The target is a PhoU domain-containing protein from a Synergistaceae bacterium.

Target sequence: MGPRFLDRNLIPASPIAAVEAVRKELVRMGLLTLDMIRDVRTAFLENDRRMIDQVLQTEKVVNELTREIMSFSTDLMQVSLPPVLSSSLSFYVNGVGDVERIGDHAENLIELYEYKIEHNLTFSDLATKEFEVMMDLSEKAVRLSVEALDTADDMKAKQVLKLEDEIDAMERDLRKRHIDRLNQGVCNPGAGVIFIDILSNLERVGDHANNIALIVKDINVIRGKEA

Starting minibinder: MKYSKKIDLKEVVNKYASISEKIKKNGGDFSDEEKKEIIEEIKEVIELLENGLYLSPSGNEYTEEDIKALLNWFYKLERDWLEQ

Computed backbone of the complex, before any changes:
């Protein structure tokens, strides 16, 4: 429920261990957002209404972890830290924002699912397959970004950068296809508004996963792994 | 049409849901008064779409191209109902 790694006794005793605790908690928070994305997928593709409460409950945990990590990090920043460790902490703190926003977008997506079923809005088979492709790309980007953060894996970070390019291009392509379907009269406007909003949220998930990957690359640079 | 305001496209979805429900409820037989009501609701949606900057239900901005596609859809619906 609450933090698993943040122990305030570490701050005076071992600032190195305290910074590592921030990283571990951030990775755990990221894994929770990955669960939320997977639950959103299940909601839409299996029409599983139980996922609504599950995603919203997990979002509350993500928000609590955001506050706890930021509080812990603020206290830790008051300690005199070597420059590399201080820089790493700052990068992790920036990463908290990106992980939290992935959670926000998952919450938006599950609320769009709820709205869709409440208004009996249906997607065509084609739109459903387009959603599935976008969903799978975004999920993979989140998974790899969190794994890259967990192990400082520069190669996984580079894969996320490529995935973000794919997600961005797919969002533009699917939006154009959807506009064509609206103009041809084969898509109703209610379902269309929801579908476009889904695409926007998934593109933003990809964008935030990309930012996490850039944090991993920046950390590796300051540690001398690329130099 | 003197200035743009941000409009939540949820309003558009809600108004379309209302229009759709009325069309389904009557089973295809509409009095003159029922037809007028449906046409007025369609016009309300058109006015919303013509007069604002647009936010999706999640707060994302809709492009002008997206809005034009929605407008064209409702213009076609309006024409269909006026021709009855």
């Amino acid at each position: 429920m609450g933090p698993r790694f943040l122990d305030r006794n570490l701050i005076p005793a071992s600032p190195i261990a305290a910074v590592e605790a921030v990283r571990k908690e951030l990775v755990r928070m990221g894994l929770l957002t990955l669960d939320m994305i997977r639950d959103v997928r299940t909601a839409f593709l299996e029409n599983d209404r139980r996922m609504i409460d599950q995603v919203l409950q997990t979002e509350k945990v993500v928000n609590e972890l955001t506050r706890e990590i930021m509080s812990f990090s603020t206290d830790l920043m008051q300690v005199s830290l070597p420059p590399v460790l201080s820089s790493s902490l700052s990068f992790y703190v920036n990463g908290v924002g990106d992980v939290e926003r992935i959670g926000d977008h998952a919450e938006n997506l599950i609320e769009l699912y709820e709205y869709k079923i409440e208004h009996n809005l249906t997607f065509s088979d084609l739109a459903t397959k387009e959603f599935e492709v976008m969903m799978d790309l975004s999920e993979k980007a989140v998974r790899l970004s969190v794994e890259a953060l967990d192990t400082a894996d520069d190669m996984k970070a580079k894969q996320v950068l490529k995935l973000e390019d794919e997600i961005d291009a797919m969002e533009r392509d699917l939006r154009k296809r959807h506009i064509d379907r609206l103009n041809q009269g084969v898509c109703n406007p209610g379902a269309g508004v929801i579908f476009i909003d889904i695409l926007s949220n998934l593109e933003r998930v990809g964008d935030h996963a990309n930012n996490i990957a850039l944090i991993v690359k920046d950390i590796n640079v300051i540690r001398g792994k690329e130099a | 049409m003197k200035y743009s305001k941000k409009i939540d496209l949820k309003e558009v979805v809600n108004k379309y849901a209302s229009i759709s429900e009325k069309i389904k409820k009557n089973g295809g037989d509409f009095s003159d008064e029922e037809k007028k009501e449906i046409i007025e609701e369609i016009k309300e949606v058109i006015e919303l779409l013509e007069n604002g900057l647009y936010l999706s239900p999640s707060g994302n901005e809709y492009t002008e191209e997206d809005i034009k596609a929605l407008l064209n859809w409702f213009y076609k619906l309006e024409r269909d109902w006026l021709e009855q």

All structures and binding outcomes here are computed predictions, not measurements.

The first trial is W73Q, in the binder's third helix. The tryptophan lies against target L182 and P189 and hydrogen-bonds to the backbone of C187. As long as W73Q is included, the binder is predicted to underperform the starting design. No reliable bound arrangement emerges. Glutamine can donate a hydrogen bond, but it probably cannot replace the broad indole face.

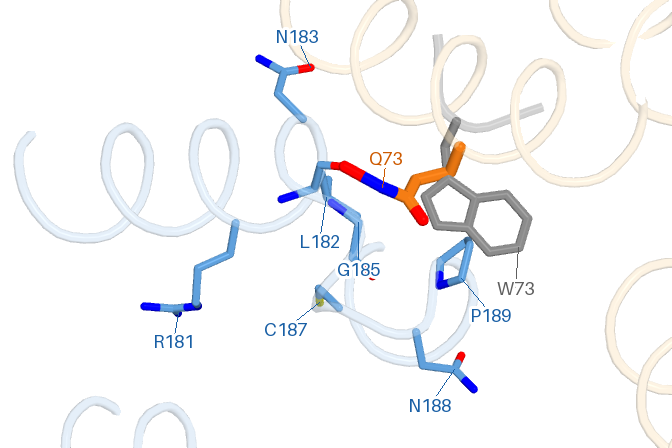
W73Q near target L182, C187 and P189, with the old side chain gray, the new one orange and target residues blue. These views use one predicted model apiece and draw its polar contacts as dashes; a bond that most other predictions lack is treated as absent in the text.

Trial 2 returns to the start, still the working design, with K10G+N14R+A69S+F74H. Binder K10 leans on target Y115 and N14 hydrogen-bonds to it, while A69 meets target I179 and L182, and F74 meets P189. The predicted effect is that binding gets weaker. The model cannot place this variant with confidence. Stripping a helical residue to glycine and making two nonpolar contacts more polar could each contribute.

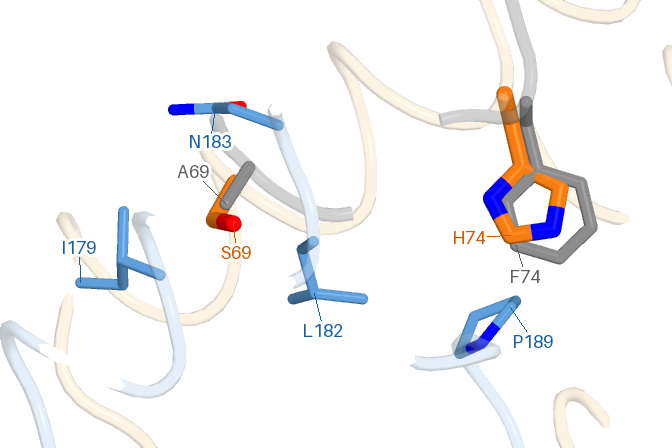
A69S and F74H beside target I179, L182 and P189.

Trial 3 is V13P+Y16K+N72F. Binder V13 nestles among target Y115, G190 and V193, Y16 rests against target N188 and P189, and N72 only grazes target N183. Predicted binding after these mutations is far worse than that of the working design, and the docking becomes uncertain. Proline is a natural suspect because it disrupts helical hydrogen bonding, though losing the ring at 16 may also matter.

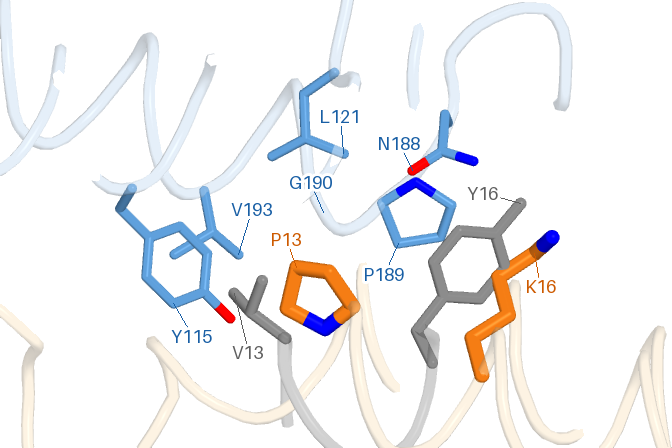
V13P and Y16K with target Y115, N188, P189, G190 and V193.

Trial 4 tests A17H, where the binder's alanine just brushes target H119. The variant's computed affinity roughly matches that of the working design, which stays as it is. The histidine also makes only glancing contact, and binder N60 slips off target S200. This looks like an edge position, where extra bulk finds little to grip.

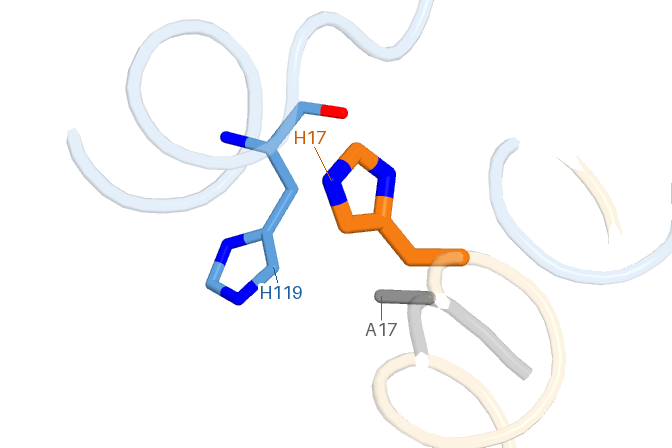
A17H next to target H119.

Trial 5 combines N14D+D66E. Binder N14 hydrogen-bonds to target Y115, and D66 forms a salt bridge with target R175. Once both mutations are made, the modelled interaction is strengthened, and this becomes the working design. D14 now hydrogen-bonds to both Y115 and H119. E66 keeps the salt bridge and reaches target I179, which binder A69 no longer touches. A carboxylate plausibly suits the tyrosine and histidine donors, and glutamate's extra methylene suits the isoleucine, but the credit cannot be divided.

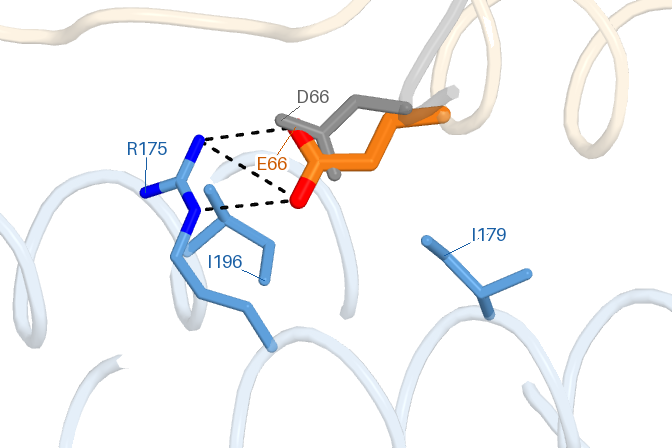
D66E with target R175, I179 and I196.

Trial 6 is E61D+Y62T+A69F. Binder E61 skims target R175, and A69 touches target L182. Y62 covers target V193 and I196, with hydrogen bonds to the V193 backbone and D197. With these mutations included, the binder is expected to fall far behind the working design. There is no trustworthy complex to inspect. Threonine may be too short to reach I196, and phenylalanine may crowd a space that fits alanine.

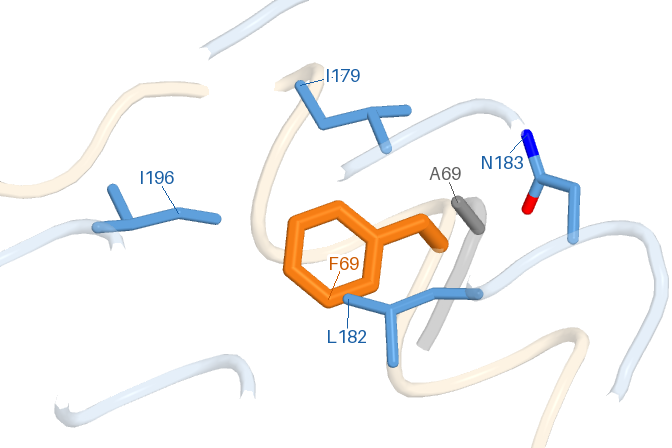
A69F among target I179, L182, N183 and I196.

Trial 7 makes S58T+D80E+W81I. None of these binder residues holds a steady target contact in the working design, although S58 engaged target N108, D197 and N201 at the start. The predicted effect is stronger binding, and all three mutations carry forward. T58 hydrogen-bonds to D197 and N201, adds a backbone bond to D197, and fits against target N108 and L112. Threonine keeps the hydroxyl while adding a methyl that may steady the loop. E80 and I81 stay off the interface, but an indirect contribution remains possible.

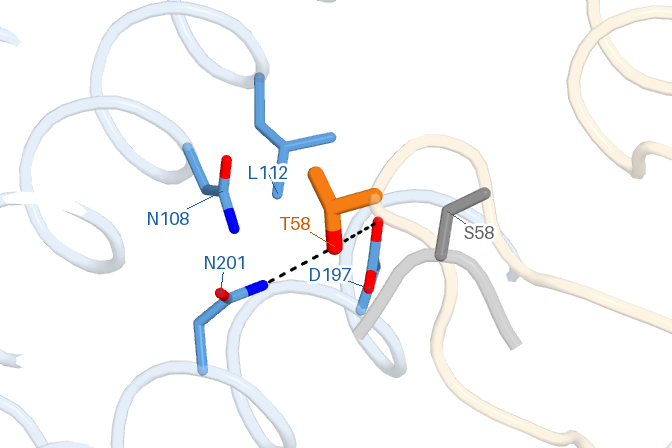
S58T with target N108, L112, D197 and N201.

Trial 8 is E65Q, at a binder glutamate lying along target I179. Predicted binding afterward is on par with that of the working design, and the mutation is not kept. Glutamine makes the same contact, suggesting that the shared aliphatic stem matters more here than the charge.

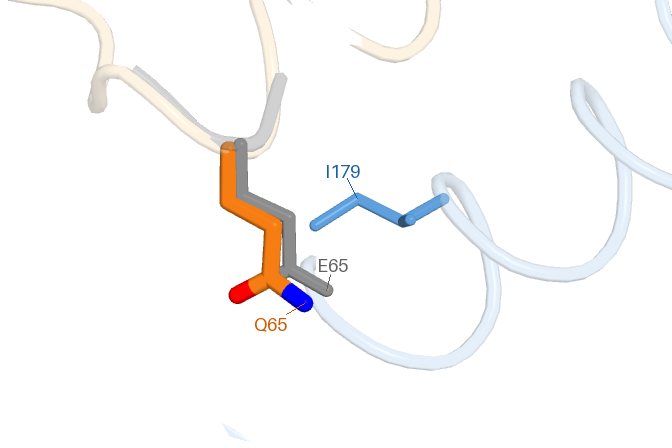
E65Q alongside target I179.

Trial 9 pairs K15E+P57K. Binder K15 has no lasting target contact, whereas P57 tucks against target L112, V193 and D197. The variant's computed affinity is decreased relative to the working design. E15 remains unengaged, and K57 trades the proline's contacts for a salt bridge to target E111. Binder Y62 picks up a hydrogen bond to target D197, but S56 lets go of D197 and T58 leaves L112. The new ion pair probably cannot compensate for a loop that has lost its snug, rigid proline.

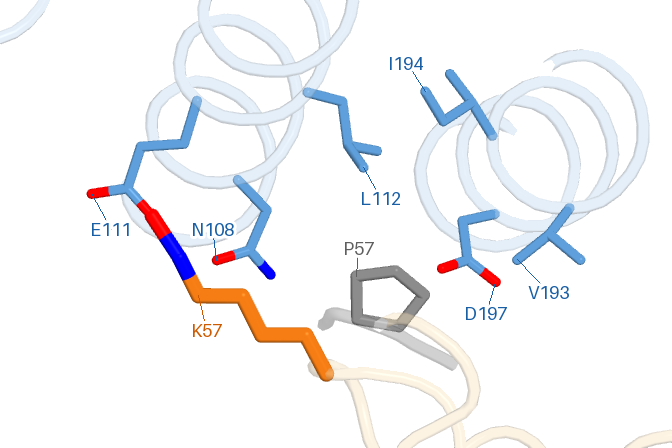
P57K with target E111, L112, V193 and D197.

Trial 10 is D14F+T58D+E66D+A69K. On the binder, D14 bonds to target Y115 and H119, and T58 to target D197 and N201. E66 pairs with target R175, and A69 touches target L182. Once these mutations are made, the predicted interaction is severely undermined, with no dependable binding mode. Aspartate at 58 would face the like charge of D197, phenylalanine cannot keep the hydrogen bonds at 14, and lysine brings bulk and charge to a nonpolar spot. Any of these could be responsible.

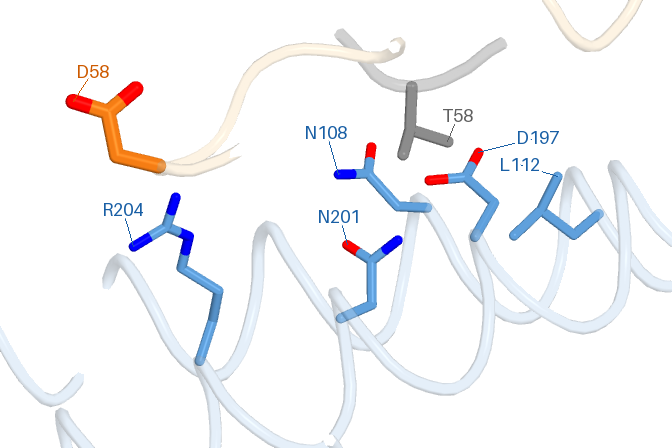
T58D laid onto the earlier design's pose, near target N108, D197 and N201.

Trial 11 tries E66M+F74I. Binder E66 contacts target R175 and I179, and F74 sits against target P189. As long as this pair is included, the binder is predicted to underperform the working design by a wide margin. M66 spreads over target I179, L182, V193 and I196, but the salt bridge is gone and I74 falls short of the target. Binder Y16, A17 and N60 also lose contact with target G190, H119 and S200, respectively. The added hydrophobic contact apparently does not repay these losses.

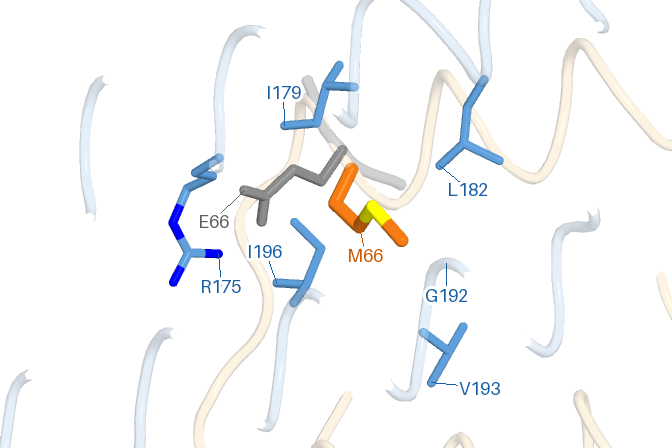
E66M with target R175, I179, L182, V193 and I196.

Trial 12 is N60Y, in the binder's loop, where the asparagine hydrogen-bonds to target D197 and touches S200. The expected effect is that binding gets stronger, so this becomes the working design. Y60 gives up the D197 bond but keeps S200, lies against target R204 and hydrogen-bonds to target H105. The gain belongs to this one mutation, probably because the ring offers the arginine a flat surface while carrying a hydroxyl out to the histidine.

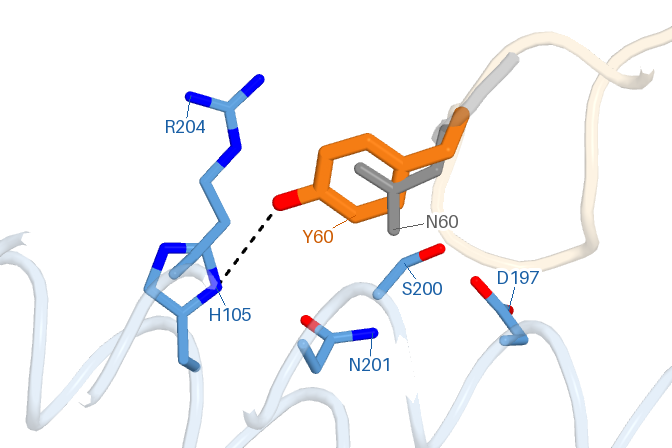
N60Y with target H105, D197, S200 and R204.

Trial 13 makes N72Q+W73Y. Binder N72 is at the fringe of target N183, while W73 contacts target N188 and P189 and bonds to the C187 backbone. Modelled binding after the pair is much worse than that of the working design. Q72 has no stable contact, and Y73 keeps N188 and P189 but loses the backbone bond. Binder E66 gains target I196, while Y16 leaves target L121 and G190. Taken with W73Q, this suggests that the site needs both the indole's shape and its well-placed NH.

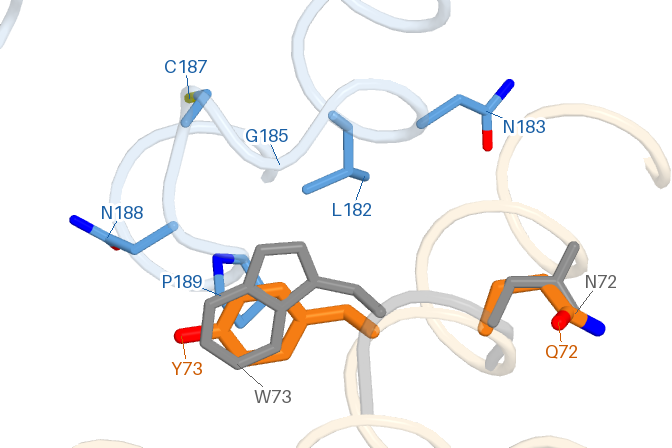
W73Y and N72Q near target N183, C187, N188 and P189.

Trial 14 is Y16W+Y54H+K68Q+Y75K. Of these binder residues only Y16 consistently meets the target, at L121, N188, P189 and G190. The variant's predicted affinity is increased relative to the working design, and all four mutations are kept. W16 retains P189 and hydrogen-bonds to N188, though it drops L121 and G190, and binder W73 loses its N188 contact. The new bond is the most visible explanation, but the other mutations, still away from the target, could act through the binder's fold.

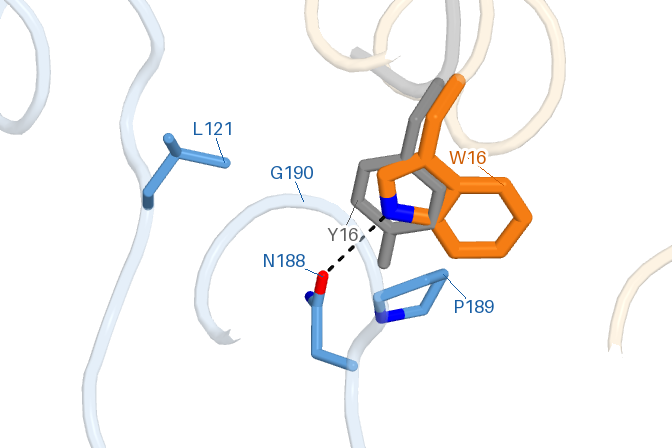
Y16W with target L121, N188, P189 and G190.

Trial 15 combines L9M+V13K+F74S. Binder L9 lightly touches target V193, V13 sits among target Y115, G190 and V193, and F74 covers target P189. Once these mutations are made, the computed interaction is greatly weakened, and the binder's placement is unresolved. Lysine at 13 would push a charge into a tight, largely nonpolar site, and serine at 74 would probably leave the proline uncovered.

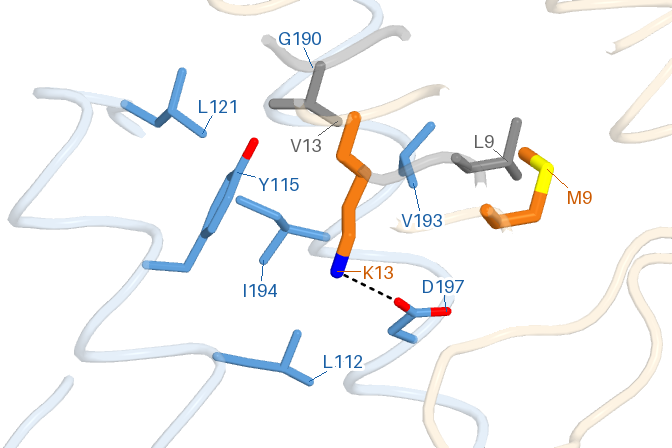
V13K and L9M near target L112, Y115, G190 and V193.

Trial 16 is E66Y+F74E, replacing the binder's partner for target R175 and I179 and its ring against target P189. With both included, the binder is expected to do far worse than the working design. The model settles on no convincing complex. The pair removes an acid beside an arginine and puts one beside a nonpolar ring, and either mismatch could be costly.

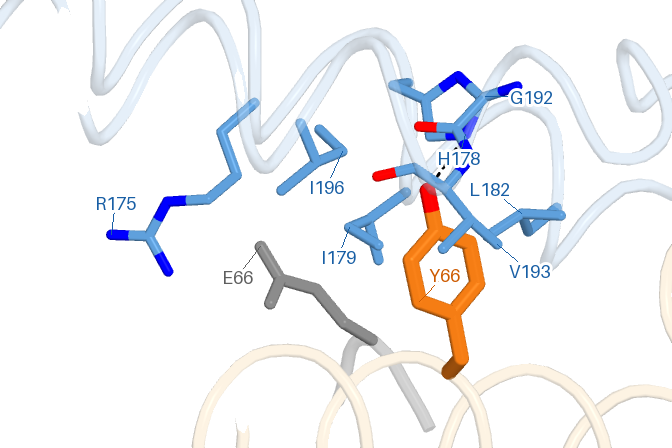
E66Y with target R175, I179, L182 and I196.

Trial 17 revisits E65Q in the current working design, where the binder's glutamate still rests on target I179. The predicted effect is that binding gets neither stronger nor weaker, and E65 stays. Glutamine again preserves the contact, so the charge still appears dispensable.

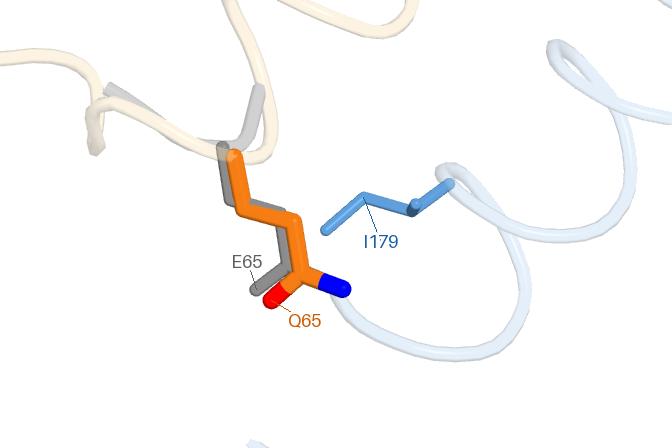
E65Q beside target I179.

Trial 18 is N26S+Y62M. Binder N26 makes no regular target contact, while Y62 lies over target V193 and I196 and bonds to the V193 backbone. Predicted binding after the pair is better than that of the working design, and both mutations are adopted. S26 stays clear of the target, and M62 keeps only I196, but binder L9 now settles against V193 and E66 reaches I196. A flexible methionine may let these neighbors fit more closely, though N26S was not tested separately. The tyrosine's hydrogen bond is evidently not essential.

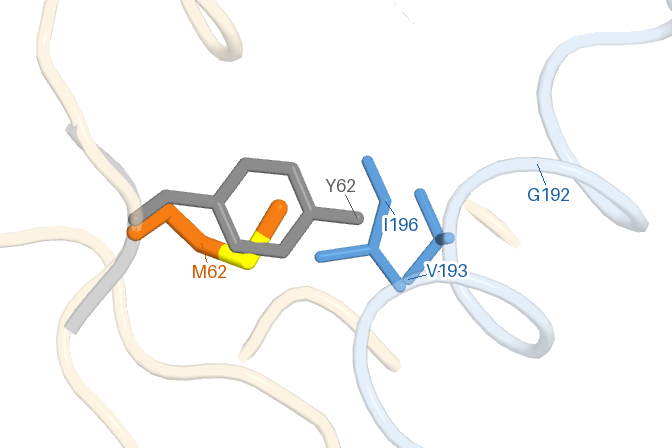
Y62M with target G192, V193 and I196.

This last variant is the best overall, with a confidently modelled interface and predicted binding far better than at the start.

Final design: MKYSKKIDLKEVVDKWASISEKIKKSGGDFSDEEKKEIIEEIKEVIELLENGLHLSPTGYEMTEEEIQALLNWFKKLEREILEQ

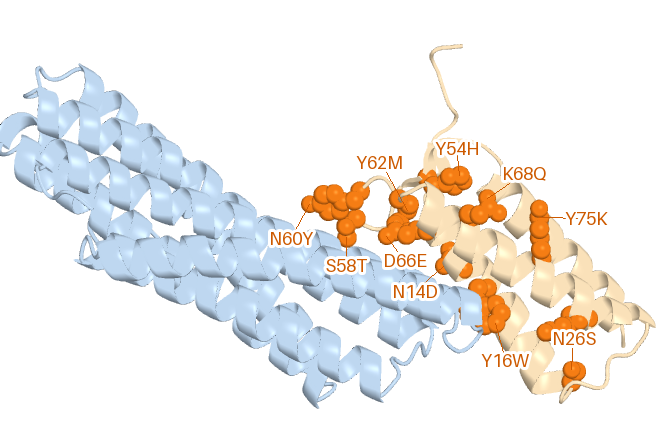
The final complex, with the target pale blue, the binder pale orange and side chains that differ from the start shown as orange spheres.

The predictions favor a binder that covers the target's nonpolar surface around L182, P189, V193 and I196. Tryptophan at binder position 73 has direct support, lying on L182 and P189 while bonding to the C187 backbone. Around it, the favored design has a compact V13, a small A69, L70, an aromatic F74, a flexible M62 and a W16 that bonds to target N188. Every variant replacing V13, A69 or F74 is predicted to bind less well, although each carries other mutations too.

In the binder's loop, the predictions favor proline at 57, hydroxyl-bearing S56 and T58 directed at target D197, and tyrosine at 60 reaching target H105 and R204. Acids suit binder position 14, facing target Y115 and H119, and position 66, facing target R175. Binder positions 17 and 65 tolerate the substitutions tried without predicted gain.

The changes to avoid appear to be proline within the first helix, charges in the nonpolar contacts, an acid at 58 facing target D197, and smaller side chains at 73 or 74. New contacts alone are a poor guide, since variants that gain a salt bridge or more hydrophobic contact can still be predicted to bind more weakly when established interactions are lost.